Mutations in a minibinder designed against a sulfite reductase gamma subunit

The target was the dissimilatory-type sulfite reductase gamma subunit of Lawsonia intracellularis.

Target sequence: MAEVIYKGKNFEVDEDGFLLNFENWGPEWVDYVKESEGISEVTDAHRKIIEFLQDYYKKNGIAPMVRIISKNTGYKLKEIYEFFPSGPGKGACRMAGLPKPTGCV

Starting minibinder sequence: QSPRDSMRRFEREARRKLREALRDRGVSDEDMDEADDEFDNLFRYLRREVESIERRVRGKSRREIERLVDALKNQATEQIDDMMEEIFERMRRQ

Co-folded model of the target and the binder:
Amino acid sequence: MAEVIYKGKNFEVDEDGFLLNFENWGPEWVDYVKESEGISEVTDAHRKIIEFLQDYYKKNGIAPMVRIISKNTGYKLKEIYEFFPSGPGKGACRMAGLPKPTGCV
Amino acid sequence: QSPRDSMRRFEREARRKLREALRDRGVSDEDMDEADDEFDNLFRYLRREVESIERRVRGKSRREIERLVDALKNQATEQIDDMMEEIFERMRRQ
């Protein structure tokens, strides 16, 4: 367990930088991950994917694979990787405040 | 049966069905190899997710573990169907 301090807020994270307590998820966390991933702007496309990820995880208890993200959001796989260069796991799931998915999501 | 055994059994049956469906449609050896590679990557991920579920829900009910494993199987089925459709669509364009 480690801590990230960003703009005066503390976030408890796992060894890979994933948020441990979803109750602490919010705009500051999104902004922190945006900066750490080198994403220039969090757009409506990013938010749509994040919202889908959160809703899916809440309902199913597991994160969706990228093809499921693509089907339900309407974005092509190529576009999802453009929005999140580190991919749906380290990029999208982390920004969404979900636990680290195992393997290559 | 254990979550790992359940997923391993599902994997064997899913691979058999995939190969049979592709062979019945006359897909090339190259497309068959691509399908096998994608399948292997998918199930390497799913096996790791089963292990993660077992760690995350340690001490929770067996029903909850089974529900999460079933959600993984549903994801796998959807991805396999999408993979097959992409291959069949390529064949139609030729």

All structures and outcomes below were predicted computationally, and none was tested by experiment.

In step 1, the binder mutations R56K, Q75Y and Q79W were expected to weaken binding relative to the template, meaning the best design so far. Q75, in helix 3, had hydrogen-bonded to target Y56 and the backbone of target A63 and M65, while Q79 lay against target M65 and R67. The variant could not be placed reliably, so crowding by the aromatic rings was only a possible cause.

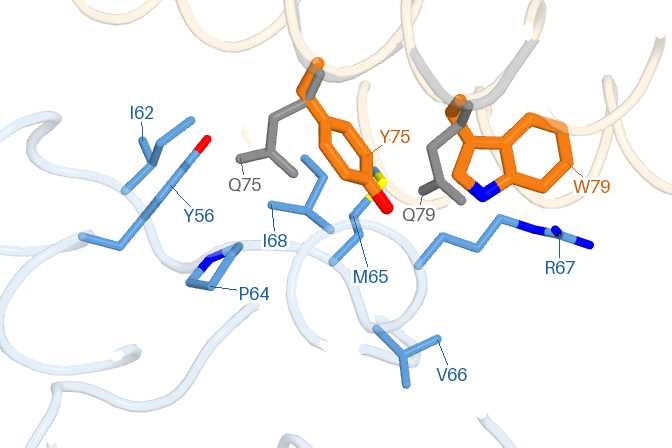
Q75Y and Q79W overlaid on the template's pose near target Y56, M65 and R67, with old side chains gray, new ones orange and target residues blue. Dashes in these pictures mark polar contacts in a single prediction; the text follows the consensus of the predictions, so the two can differ.

When D82N was modeled in step 2, the stability of the complex was essentially unaffected. The mutation removed the helix 3 charge that had paired with target K71. That salt bridge therefore seemed dispensable, although the variant's binding geometry was uncertain.

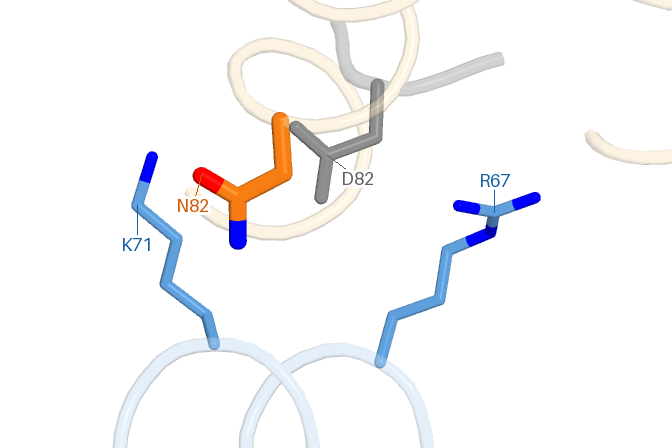
D82N with target R67 and K71.

The predicted binding outcome for R48Q, I53L and Q75W in step 3 was a loss against the template. Binder R48 and I53 had made little or no target contact, so suspicion fell on replacing the hydrogen-bonding Q75 with a bulky ring. No dependable structure was available to confirm this.

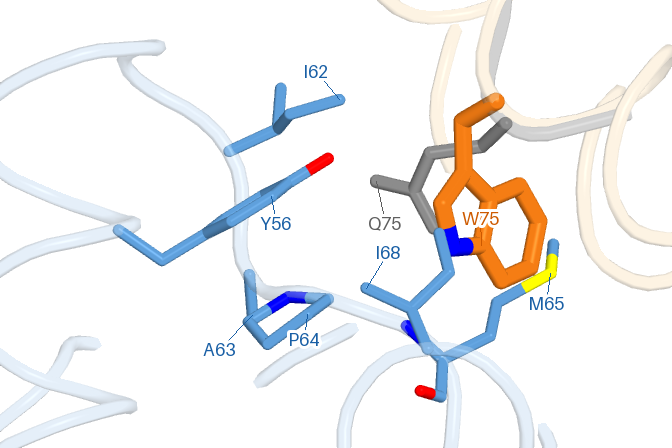
Q75W overlaid on the template's pose near target Y56, A63 and M65.

Step 4 modeled R67G with D82N, and the pair appeared to impair binding. Binder R67, in helix 3, had only grazed target K59, and the new contacts were unresolved. Because D82N alone had been neutral, glycine was the likelier cause, perhaps because its flexibility destabilizes helices.

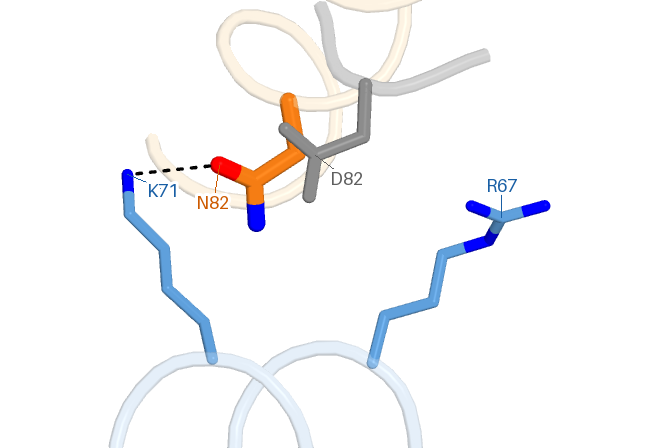
D82N beside target R67 and K71.

Given L42F and R55T in step 5, the variant was expected to roughly equal the template in binding. Phenylalanine kept leucine's contact between helix 2 and target M65. Binder R56 gained contact with target P99, while binder E38 and L46 lost their interactions with target R67 and M65, respectively. Neither mutation was kept.

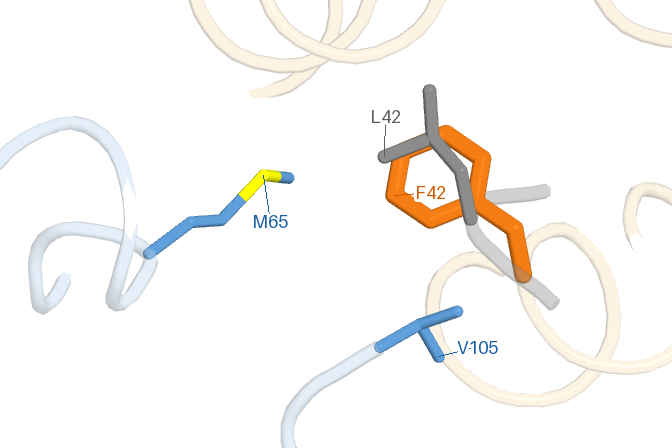
L42F with target M65 and V105.

In step 6, A71L and the template were about equivalent in predicted binding. The longer helix 3 side chain reached target N60 as well as I62, but binder Q75 lost contact with I62 and binder E49 lost its bond to the target T102 backbone. Gains and losses may have canceled, and alanine was retained.

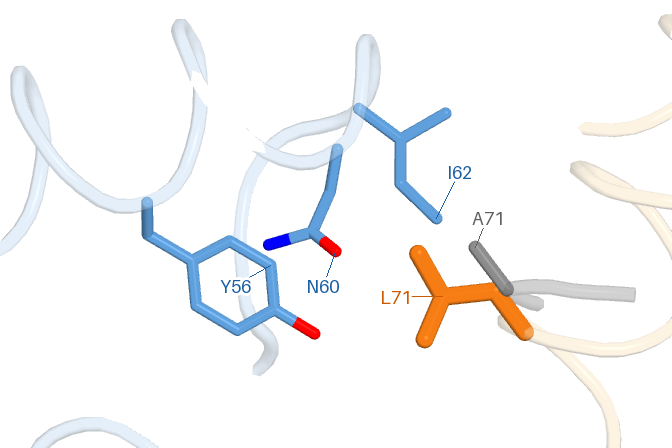
A71L with target Y56, N60 and I62.

L72I and E86I, in step 7, were expected to weaken binding. In helix 3, L72 had rested on target I62 and E86 had formed a salt bridge with target R67. Isoleucine changed the shape of the first and removed the charge of the second. Either could have mattered, and the variant had no clear placement.

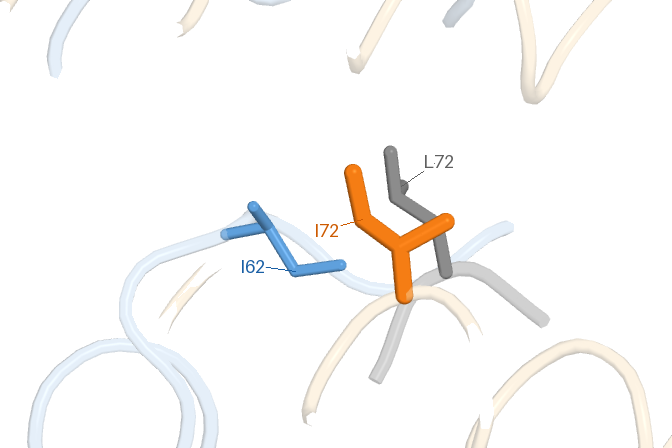
L72I with target I62.

When E38D and D82N were modeled in step 8, the complex was about as stable as before, and the template stood. Binder E38, in helix 2, had paired with target R67. A shorter acid seemed tolerated, but the structure was too uncertain to show whether it still reached the arginine.

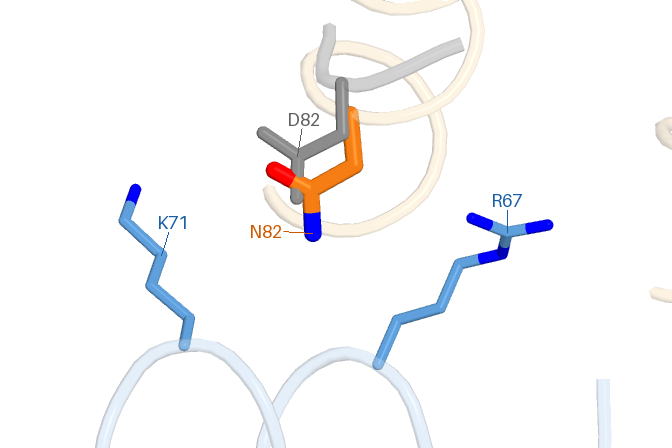
D82N near target R67 and K71.

The predicted binding outcome for Q79S in step 9 was a large gain. Serine gave up glutamine's contact with target M65 but still touched target R67. Nearby in helix 3, E78 gained contact with target I68, and D82 switched its salt bridge from target K71 to target R67. The smaller side chain plausibly let the helix settle more snugly, and the variant became the template.

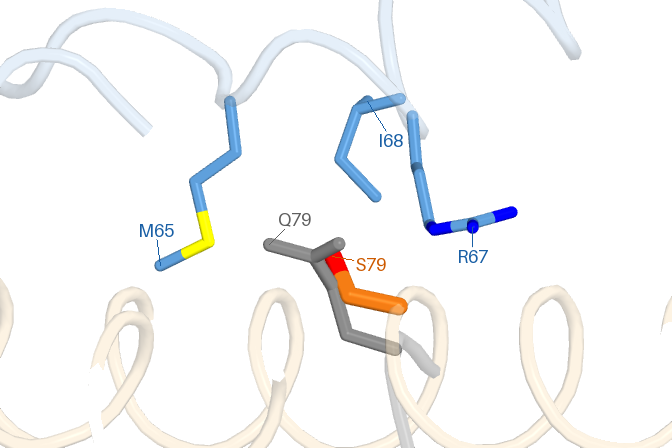
Q79S with target M65, R67 and I68.

Step 10 modeled A14Q, L46T and E64R, which together appeared to enhance binding. Binder positions 14 and 64 had no persistent target contact before or after, and threonine at 46 largely withdrew from target M65. Binder R67 also lost a hydrogen bond to the target N60 backbone. These contacts did not explain the gain. All three mutations were carried forward.

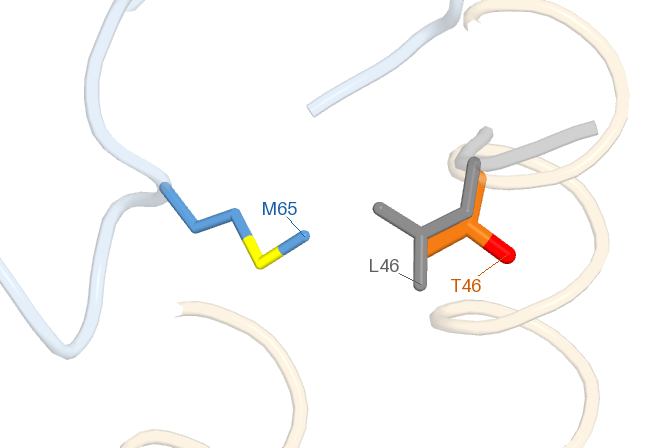
L46T with target M65.

Given L68A and E85D in step 11, the variant was expected to fall far short of the template in binding. Binder L68 had covered target G61, whereas alanine only brushed target N60 and I62. Glycine leaves the loop backbone exposed for a large nonpolar side chain to cover. Losing that fit was the likelier cause, since binder position 85 stayed outside the interface.

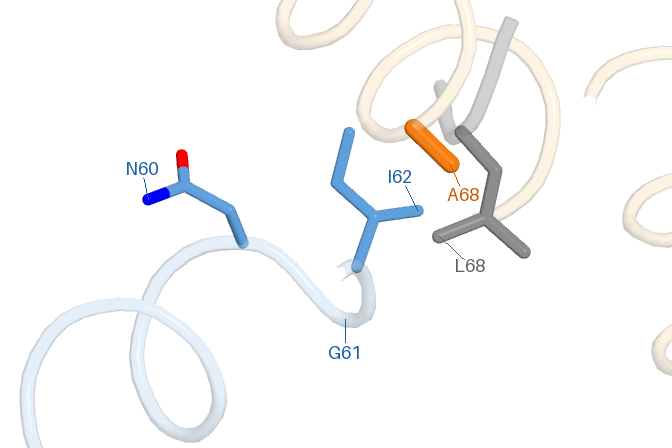
L68A with target N60, G61 and I62.

Against the template, E49L in step 12 was weaker in predicted binding. The helix 2 glutamate had hydrogen-bonded to target T102, which leucine scarcely reached. This suggested that the threonine's loop was better served by a polar partner.

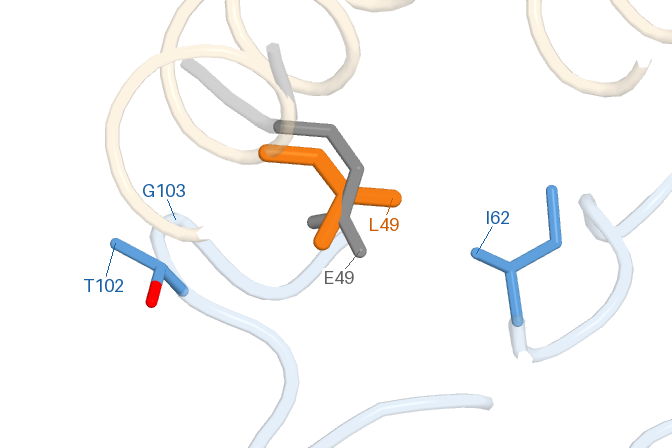
E49L with target I62, T102 and G103.

A71V and M83I, in step 13, were expected to improve binding. Valine touched target N60 in addition to I62, and isoleucine kept methionine's contact with target R67. In helix 2, E49 gained a hydrogen bond to the target G103 backbone, as did S52 to target T102. Leucine at binder position 71 had also reached N60 without benefit, so that contact alone seemed an insufficient explanation. Both mutations entered the template, with their separate effects unknown.

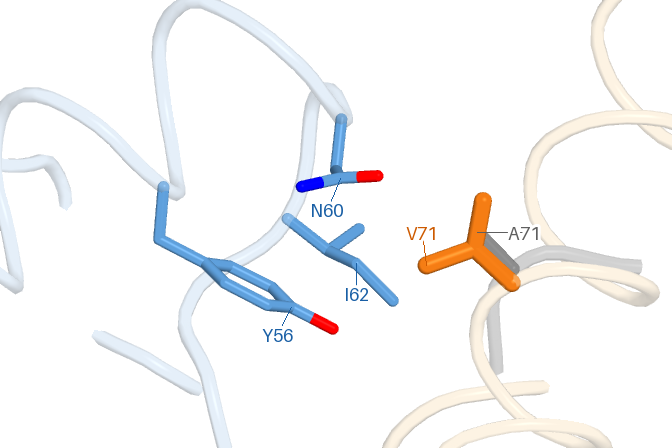
A71V with target Y56, N60 and I62.

When E38A, R56H and Q75E were modeled in step 14, the complex was destabilized. Alanine lost the salt bridge to target R67, and histidine lost arginine's hydrogen bond to the target G61 backbone. Glutamate preserved most of the contacts of Q75 but not the bond to the target A63 backbone, presumably because it lacks an amide donor. Any of these losses could have contributed.

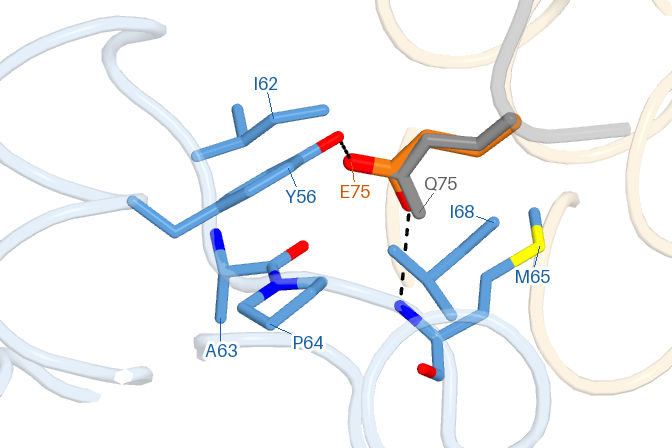
Q75E with target Y56, A63 and M65.

The predicted binding outcome for E86D in step 15 was a wash. Aspartate maintained the salt bridge to target R67, suggesting that charge mattered more than length at this binder position. The template kept glutamate.

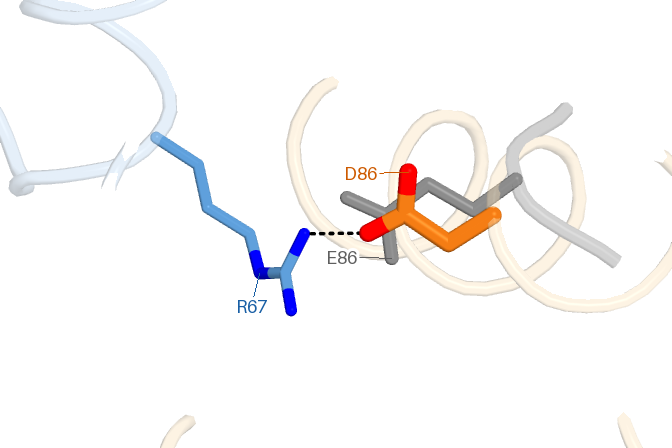
E86D with target R67.

Step 16 modeled L42Y with D82N, and the pair appeared to impair binding severely. Tyrosine still lay against target M65, and both new side chains hydrogen-bonded to target R67. However, the D82 salt bridge disappeared, as did the bond from binder R56 to target G61. D82N had been neutral before that bridge changed partners, so either the lost charge or the added tyrosine could have been responsible.

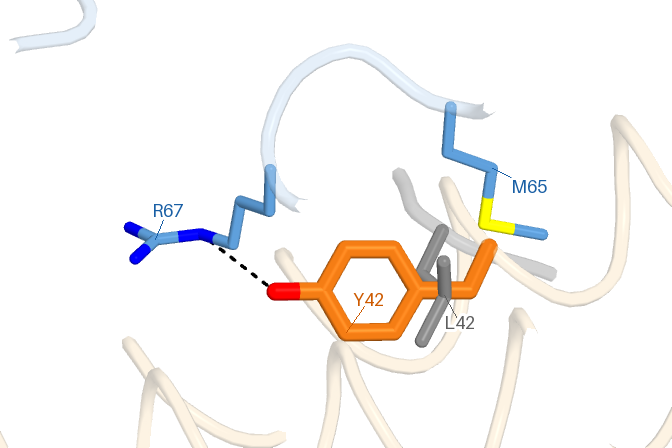
L42Y with target M65 and R67.

Given R48N and Q75M in step 17, the variant was expected to fall short of the template in binding. Asparagine added a hydrogen bond to the target G103 backbone. Methionine occupied the site of binder Q75 but made none of its hydrogen bonds to target Y56, A63 and M65, suggesting that filling the space was not enough.

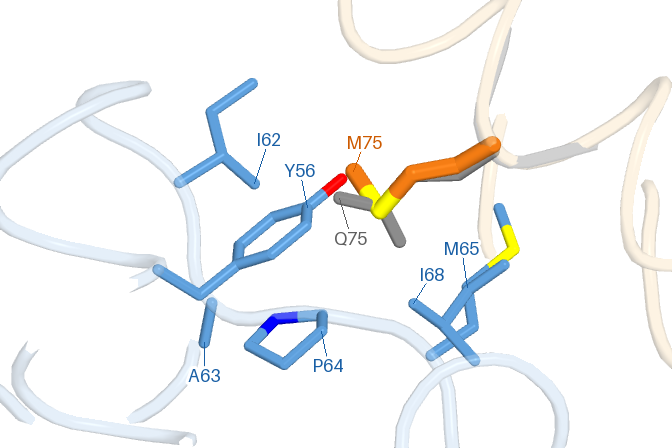
Q75M with target Y56, A63, P64 and M65.

Against the template, I83E with E86Y in step 18 was far weaker in predicted binding. The new glutamate formed a salt bridge with target R67, but tyrosine made no lasting target contact, and binder D82 shifted back to target K71. Binder S79 also lost touch with the arginine. The relocated charge apparently could not replace the earlier mix of packing and ion pairing.

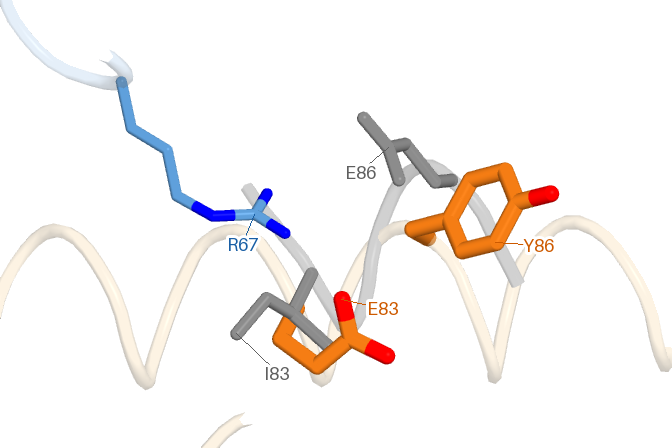
I83E and E86Y with target R67.

E38Y and D82S, in step 19, were expected to improve binding. Both positions gave up salt bridges to target R67. Tyrosine instead lay against it, and serine touched and hydrogen-bonded to it. Binder Y45 gained contact with target T102 and V105 while leaving C104. With binder E86 still supplying a countercharge, an aromatic face and a small hydroxyl may have suited the arginine better than additional acids. Both mutations were kept.

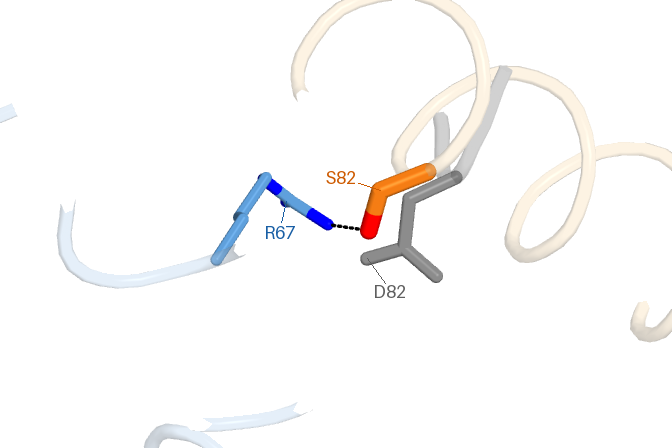
D82S with target R67.

That variant was the best overall and was predicted to bind far better than the starting design, with a confidently modeled interface. It carried A14Q, E38Y, L46T, E64R, A71V, Q79S, D82S and M83I.

Final minibinder sequence: QSPRDSMRRFEREQRRKLREALRDRGVSDEDMDEADDYFDNLFRYTRREVESIERRVRGKSRRRIERLVDVLKNQATESIDSIMEEIFERMRRQ

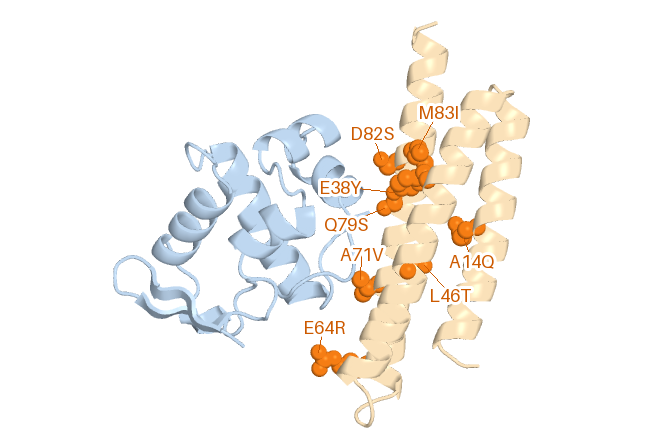
The final complex, with the target pale blue, the binder pale orange and side chains that differ from the start as orange spheres.

Overall, the predictions favored an interface carried by binder helices 2 and 3, with glutamine at 75 hydrogen-bonding to target Y56 and the A63 and M65 backbone. Serine at 79 gave the only gain traced to a single mutation. Nonpolar binder residues L68, V71 and L72 covered the target loop from N60 to I62, binder L42 and Y45 met target M65, and binder E49 gave target T102 a polar partner. Around target R67, the favored binder combination was an aromatic ring at 38, a small hydroxyl at 82, a nonpolar side chain at 83 and an acid at 86.

The predictions disfavored leucine at binder position 49. On the less direct evidence of combined mutations, they also argued against replacing Q75, shortening L68, placing glycine at 67 or tyrosine at 42, and moving the acid from 86 to 83.